# Designing a nanobody against UPF0235 protein UR26_C0008G0009

The target is UR26_C0008G0009, a bacterial protein of the UPF0235 family.

Target sequence: MAVIFEVKVVPSSGCNKWVMDKSGKLKCYLKSAPERGLANYELISLIAKALKLTKMDVEIVSGQTSRNKKVKVLADIKLSDILEKLGVKDIDLGRQGNILG

The site centers on the target's N-terminal strand, along with neighboring strand, loop and helix residues. The binder is a 120-residue nanobody (VHH) that meets it through the CDR3 loop.

Starting binder sequence: DVQLVESGGGLVQAGGSLGLSCAASGTDFIAYAMGWYRQAPGKQREMVATSYSSGRTEYADSAKGRFTISRDNAKNTVYLQMNSLKPEDTAVYYCNYLLQLAPGFYAEYWGQGTQVTVSS

A model of the two together, with the target as the first chain:
């Protein structure tokens, strides 16, 4: 059993964070530059670390040279647990939402 | 837990036909995609045919005109009718099942495989 999910990566961001917009699109901000697989390596490493998996359990199955990627995770894990462990934040919660730290 | 059971494999002479089926249990959801893949010894697994929930179908070039994928959503079952079989179709055939958990999020399941052997 595996989970496959779409991620839009935003490289060269100075921080790592995960955001889901209201349409359900998942974005990952990466510190690495987009060139030469650096962003891909960072993406795989972040996911593996967050989900407590090895890097062998995480694979980019499409979009190796695109910001729009599909990632495959070899684990029997619920979607809600994936989002929680990644630390996914909503785009805009307004005054009632989270305070940016 | 989704479990997939393939059936219908076996030995057939070149030019013959086989029907494969794969039933999914452990879910009431209609699959986003159901498909068939095959793997011959020493080769990578390759797509043969995929049926999408939209009604769209997709075939490998090697399967076009000879193989027909169909699905029965009420039974959570996907079928592959294979006609005009050739020795190069010899492989283990795997059922693949893709459930949409949310937009852009999918759970992927594989069957155990069923052997198809086409003799000359």
């Amino acid at each position: 059993m595996a989970v496959i999910f779409e991620v839009k990566v935003v490289p060269s961001s100075g921080c790592n964070k995960w955001v889901m917009d209201k349409s359900g699109k998942l974005k990952c901000y990466l510190k690495s530059a987009p060139e030469r697989g650096l962003a891909n390596y960072e993406l795989i490493s972040l996911i593996a670390k967050a989900l407590k998996l090895t890097k062998m359990d995480v694979e980019i199955v499409s979009g190796q040279t695109s910001r729009n990627k599909k990632v495959k995770v070899l684990a029997d894990i619920k979607l809600s647990d994936i989002l929680e462990k990644l630390g996914v934040k909503d785009i805009d919660l307004g005054r009632q939402g989270n305070i940016l730290g | 837990d989704v479990q997939l059971v393939e059936s219908g494999g076996g030995l057939v002479q070149a030019g013959g036909s086989l029907g494969l089926s794969c039933a999914a249990s452990g879910t009431d959801f209609i699959a986003y995609a159901m498909g068939w893949y095959r793997q011959a010894p020493g080769k990578q697994r390759e797509m043969v045919a995929t049926s999408y929930s939209s009604g769209r179908t997709e075939y490998a070039d090697s399967a076009k005109g000879r193989f027909t994928i169909s699905r029965d959503n009420a039974k959570n079952t996907v079928y592959l009718q294979m006609n005009s079989l050739k020795p190069e179709d010899t492989a283990v055939y795997y059922c693949n099942y893709l459930l949409q958990l949310a937009p852009g999020f999918y759970a992927e399941y594989w069957g155990q495989g069923t052997q198809v052997t086409v003799s000359s």

Residues are numbered sequentially along each chain, not by an antibody scheme. All structures and binding changes described here are computed predictions, not experimental observations.

## Design 1: E108W

With E108W, the binder is predicted to grip the target far worse than the starting design does. Binder Glu108 makes a backbone hydrogen bond with target Ala2, rests against Ile4 and forms a salt bridge with Lys72. The variant has no reliable pose. Tryptophan is bulky and cannot pair with the lysine's charge, and either feature could be responsible.

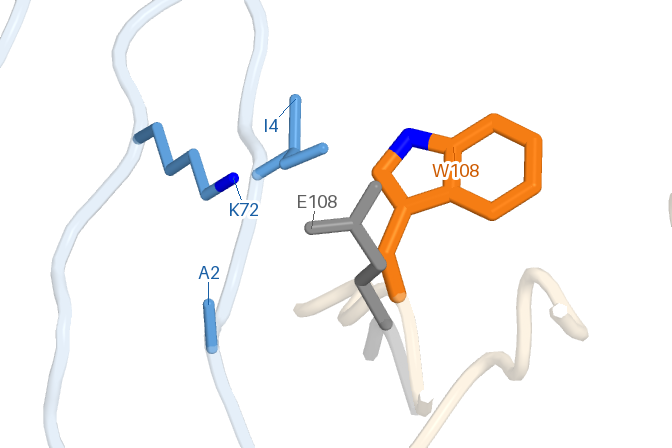
E108W laid onto the earlier pose near target Ala2, Ile4 and Lys72, with the old side chain gray, the new one orange and target residues blue. Dashes in these pictures mark polar contacts in a single prediction; a bond that most other predictions lack is treated as absent in the text.

## Design 2: Y109W

Y109W yields a binder predicted to grip more firmly than the starting design. Both rings lie against target Met1, and the larger indole may cover that flexible, nonpolar side chain better. Binder Tyr106 loses its packing against target Ile4, but the change is a net gain and is carried forward.

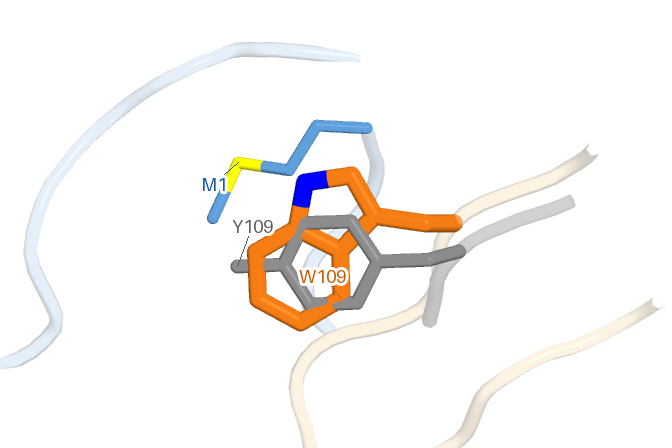
Y109W beside target Met1.

## Design 3: L101N

Once L101N is present, the predicted hold loosens sharply relative to the best design so far. Binder Leu101 sits against Leu79 on a target helix, while the asparagine variant cannot be placed with confidence. A polar amide is probably a poor partner for that greasy surface.

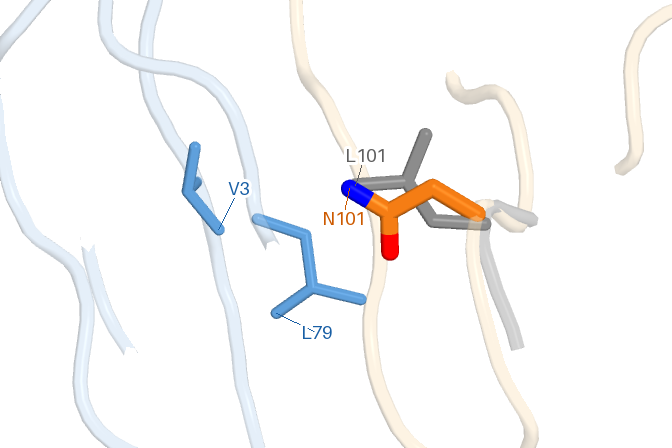
L101N laid onto the earlier pose, near target Val3 and Leu79.

## Design 4: Y106H

With Y106H, the modelled grip is much worse. Binder Tyr106 pairs its backbone with that of target Ile4, and the variant finds no dependable pose. Histidine offers the same backbone groups, so its smaller, more polar ring is the likely cause.

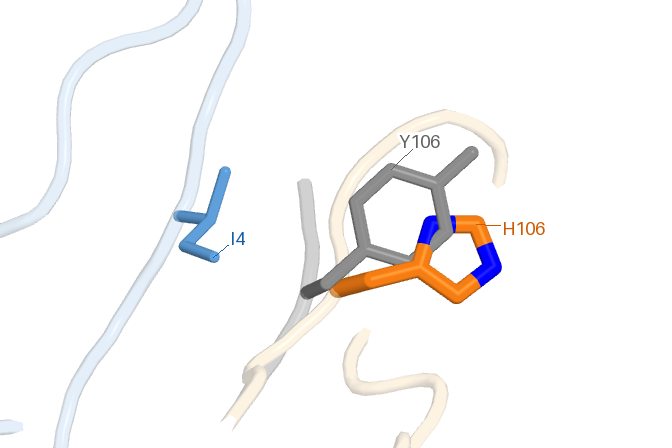
Y106H beside target Ile4.

## Design 5: G104Y

G104Y yields a binder expected to grip more firmly than the best design so far. Binder Gly104 contributes only a backbone hydrogen bond with target Glu6. Tyrosine preserves it and lays its ring against Glu6, Ser23, Gly24 and Lys25, plausibly covering surface that glycine leaves bare. The change is kept alongside Y109W.

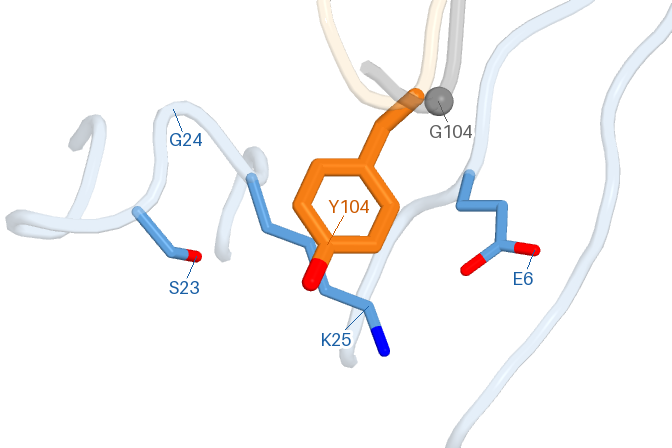
G104Y among target Glu6, Ser23, Gly24 and Lys25.

## Design 6: Y106L

With Y106L in place, the computed hold weakens greatly. No trustworthy pose emerges, leaving the backbone bond from binder position 106 to target Ile4 in doubt. Leucine is nonpolar but branched, which suggests that hydrophobicity alone cannot replace the flat ring.

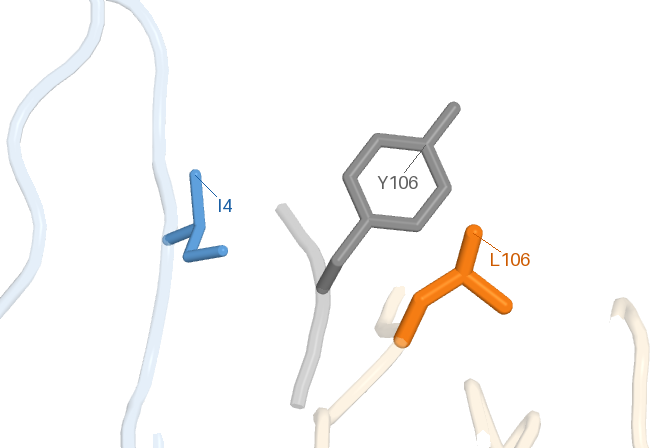
Y106L laid onto the earlier pose, near target Ile4.

## Design 7: Y104K

With Y104K, the binder is predicted to grip far worse. The variant has no convincing placement, and it gives up the ring that covers target Glu6 and Ser23 through Lys25. Although lysine could in principle pair with Glu6, it may also be repelled by Lys25.

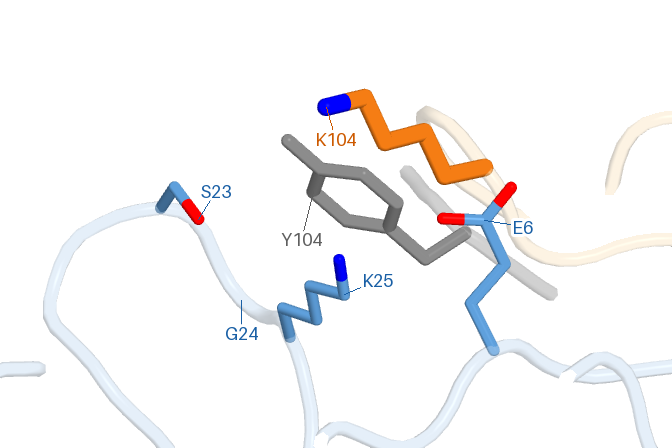
Y104K laid onto the earlier pose, near target Glu6, Ser23, Gly24 and Lys25.

## Design 8: A107M

A107M gives a much less firm predicted grip than the best design so far. Binder Ala107 only grazes target Met1, Ala2 and Val3, whereas methionine presses against Met1. That closer contact does not explain the loss, though a long side chain might crowd the paired backbones.

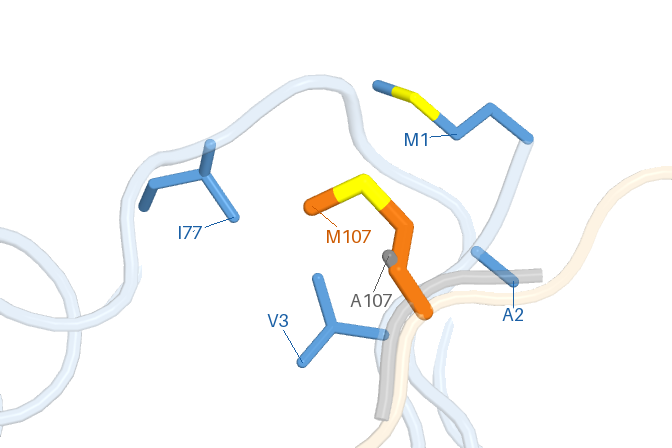
A107M near target Met1, Ala2, Val3 and Ile77.

## Design 9: F105L

Once F105L is present, the modelled hold slackens severely. Binder Phe105 nestles among target Phe5, Met20, Leu26, Leu79 and Leu83, a hydrophobic pocket between strands and helix. The leucine variant has no reliable pose, probably because its smaller side chain cannot fill that space.

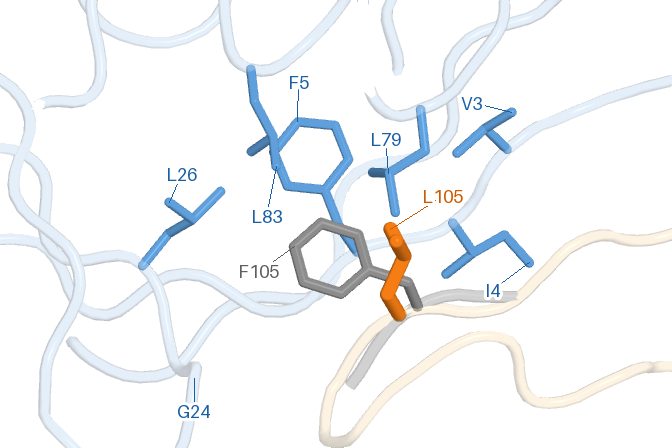
F105L among target Val3, Ile4, Phe5, Gly24, Leu26, Leu79 and Leu83.

## Design 10: Y106K

With Y106K, the predicted grip is far worse, and the binder adopts a different pose. Binder Tyr106 pairs with the backbone of target Ile4, but Lys106 instead hydrogen-bonds to Glu6 and lies against it. These new contacts apparently do not make up for the original arrangement.

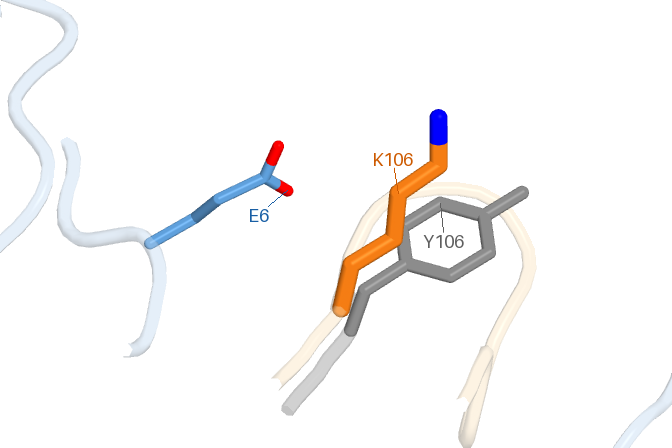
Y106K near target Glu6, with the old binder laid onto the new pose.

## Design 11: Y106S

Y106S yields a binder expected to grip much less firmly than the best design so far. Its position on the target is uncertain. Serine removes nearly all the side chain's bulk, which may be needed to support the binder's backbone bond with target Ile4.

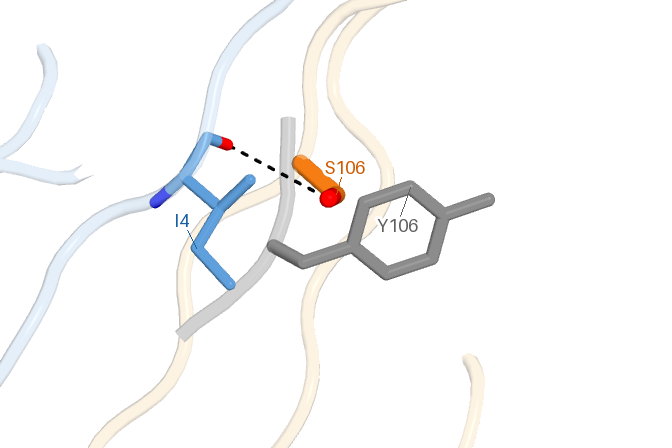
Y106S beside target Ile4.

## Design 12: Y106N

With Y106N in place, the computed hold loosens drastically, and no pose can be trusted. Asparagine is small, polar and less suited to an extended strand than tyrosine, so it may undermine the pairing with target Ile4.

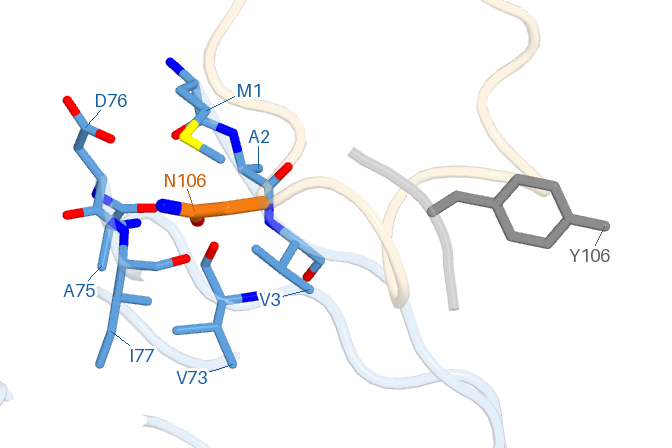
Y106N laid onto the earlier pose, near target Met1, Ala2, Val3, Val73, Ala75, Asp76 and Ile77.

## Design 13: A102M

With A102M, the binder is predicted to grip about the same. Binder Ala102 just brushes target Leu79, and methionine makes fuller contact with it. Any benefit may be offset by restraining a flexible side chain. The change is not carried forward.

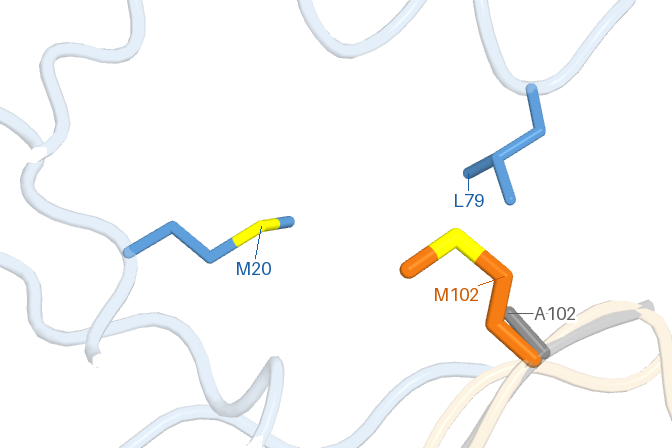
A102M near target Met20 and Leu79.

## Design 14: Y104W

Y104W gives a far weaker modelled grip than the best design so far. Binder Tyr104 fits against target Glu6 and Ser23 through Lys25, but the tryptophan variant has no dependable pose. The fused rings may be too wide for this spot.

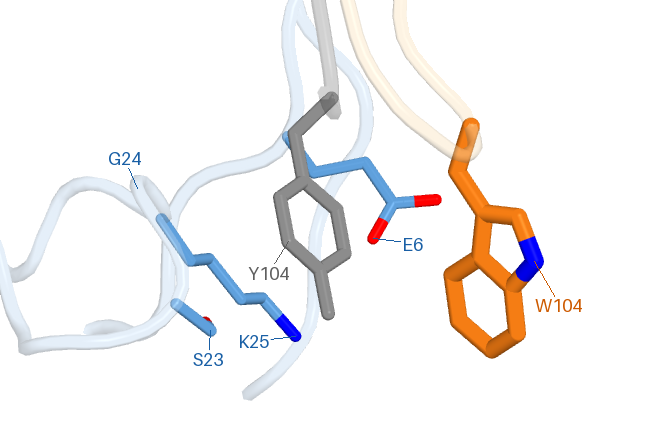
Y104W laid onto the earlier pose, near target Glu6, Ser23, Gly24 and Lys25.

## Design 15: Y106W

Once Y106W is present, the predicted hold tightens. Binder Trp106 retains tyrosine's backbone bond with target Ile4 and adds packing along Ile4, Phe5 and Glu6. A broad aromatic face seems to suit this strand, consistent with the losses from smaller or nonaromatic replacements. The change joins G104Y and Y109W.

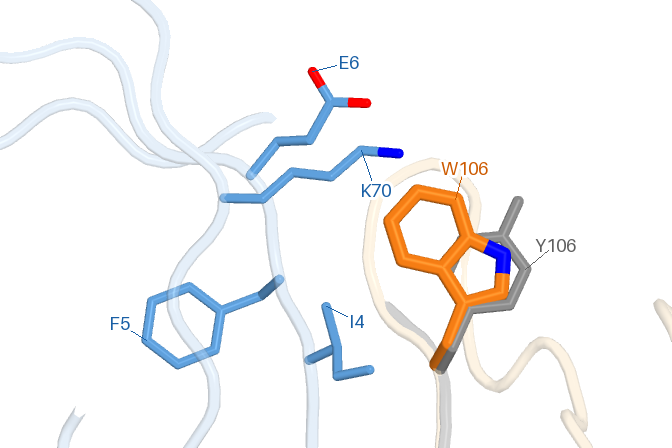
Y106W near target Ile4, Phe5, Glu6 and Lys70.

## Design 16: L101I

With L101I, the expected grip is about the same. Binder Ile101 touches target Leu79 more lightly than leucine does. Read alongside L101N, this suggests that nonpolar character matters more here than exact shape. Leucine stays.

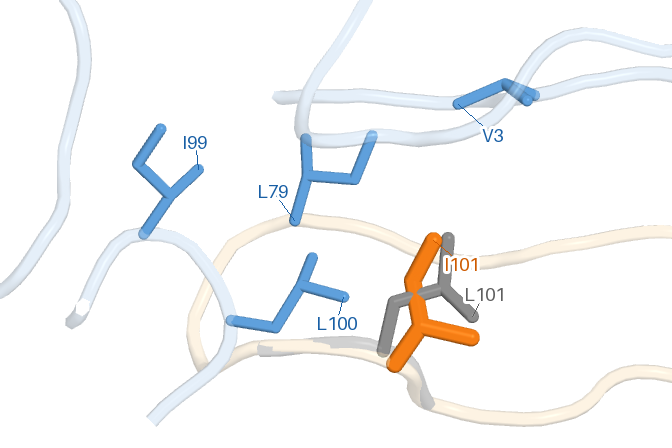
L101I near target Val3, Leu79, Ile99 and Leu100.

## Design 17: Y104H

Y104H yields a binder predicted to grip much less firmly than the best design so far, with no convincing pose. Histidine may not reproduce tyrosine's fit against target Glu6 and Ser23 through Lys25. Since glycine is workable here, lost contact alone seems insufficient, and a mismatched side chain may be worse than none.

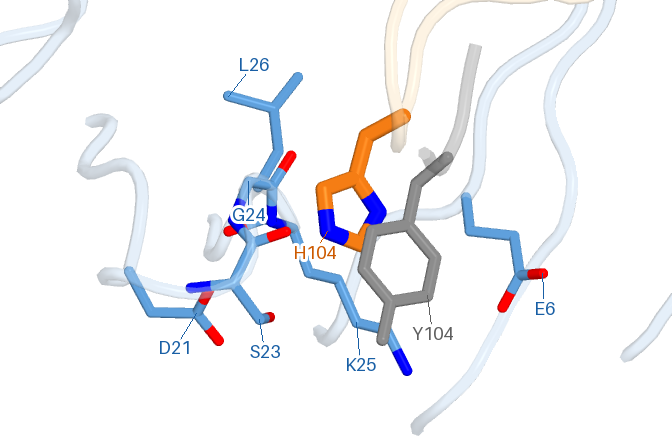
Y104H laid onto the earlier pose, near target Glu6, Asp21, Ser23, Gly24, Lys25 and Leu26.

## Design 18: Q100L

With Q100L in place, the modelled hold weakens sharply, and the binder cannot be placed reliably. Binder Gln100 has no consistent contact with the target, so the contacts offer no explanation. It may help shape CDR3.

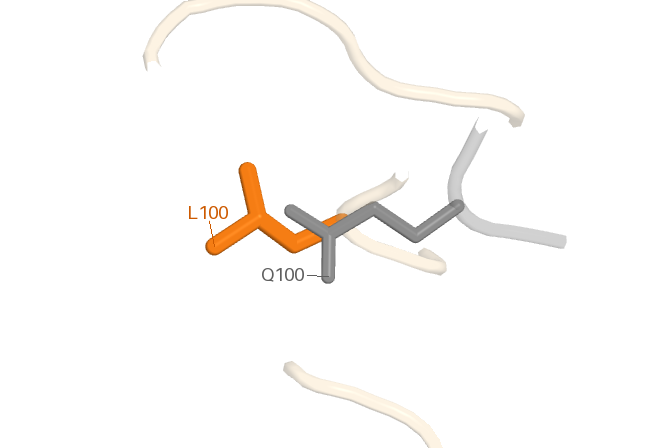
Q100L, with no target residue close enough to be drawn.

## Design 19: F105P

With F105P, the binder is predicted to grip far worse, and its pose is uncertain. Proline removes the ring that occupies the pocket of target Phe5, Met20, Leu26, Leu79 and Leu83. Like leucine, it probably underfills that space, and it also constrains the binder's backbone.

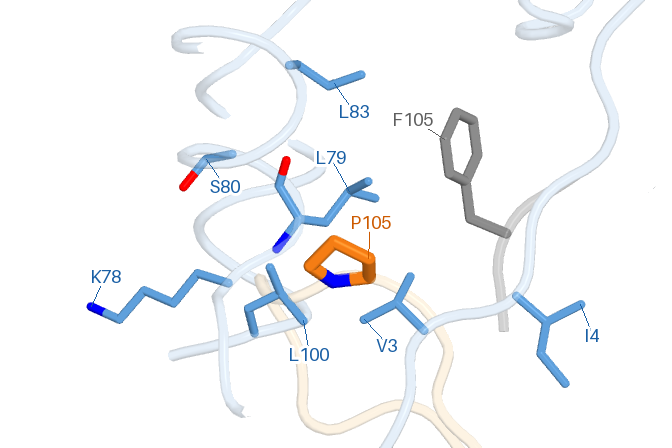
F105P laid onto the earlier pose, near target Val3, Ile4, Lys78, Leu79, Ser80, Leu83 and Leu100.

## The overall best design

Design 15, which combines Y109W, G104Y and Y106W, is the best overall. It is predicted to bind far better than the starting design, although confidence in its interface is only moderate.

Final binder sequence: DVQLVESGGGLVQAGGSLGLSCAASGTDFIAYAMGWYRQAPGKQREMVATSYSSGRTEYADSAKGRFTISRDNAKNTVYLQMNSLKPEDTAVYYCNYLLQLAPYFWAEWWGQGTQVTVSS

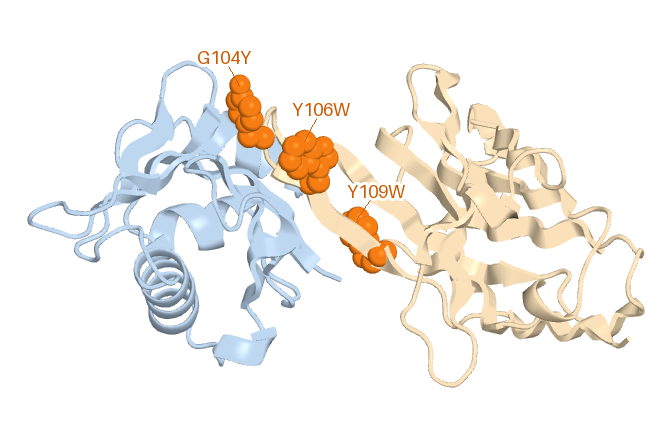
The final complex, with the target pale blue, the binder pale orange and the side chains that differ from the start as orange spheres.

## What this target wants from a binder

The predictions favor a CDR3 that runs along the target's N-terminal strand, with the backbones of binder residues 104, 106 and 108 bonded to target Glu6, Ile4 and Ala2, respectively. Binder Phe105 fills the hydrophobic pocket, and Glu108 supplies a negative charge opposite target Lys72.

Around that core, the favored aromatic residues are specific to each binder position: tyrosine at 104 against target Glu6 and Ser23 through Lys25, tryptophan at 106 along the strand, and tryptophan at 109 against Met1. Position 101 takes a nonpolar leucine or isoleucine beside target Leu79, and position 102 accepts alanine or methionine.

The predictions argue against smaller residues at 105, small or nonaromatic ones at 106, lysine, histidine or tryptophan at 104, asparagine at 101 and tryptophan at 108. They also favor retaining binder Gln100 and Ala107, despite their having little or no target contact. Binder Asp1, in the framework, lies near the like-charged target Asp76, a possible repulsion that remains untested.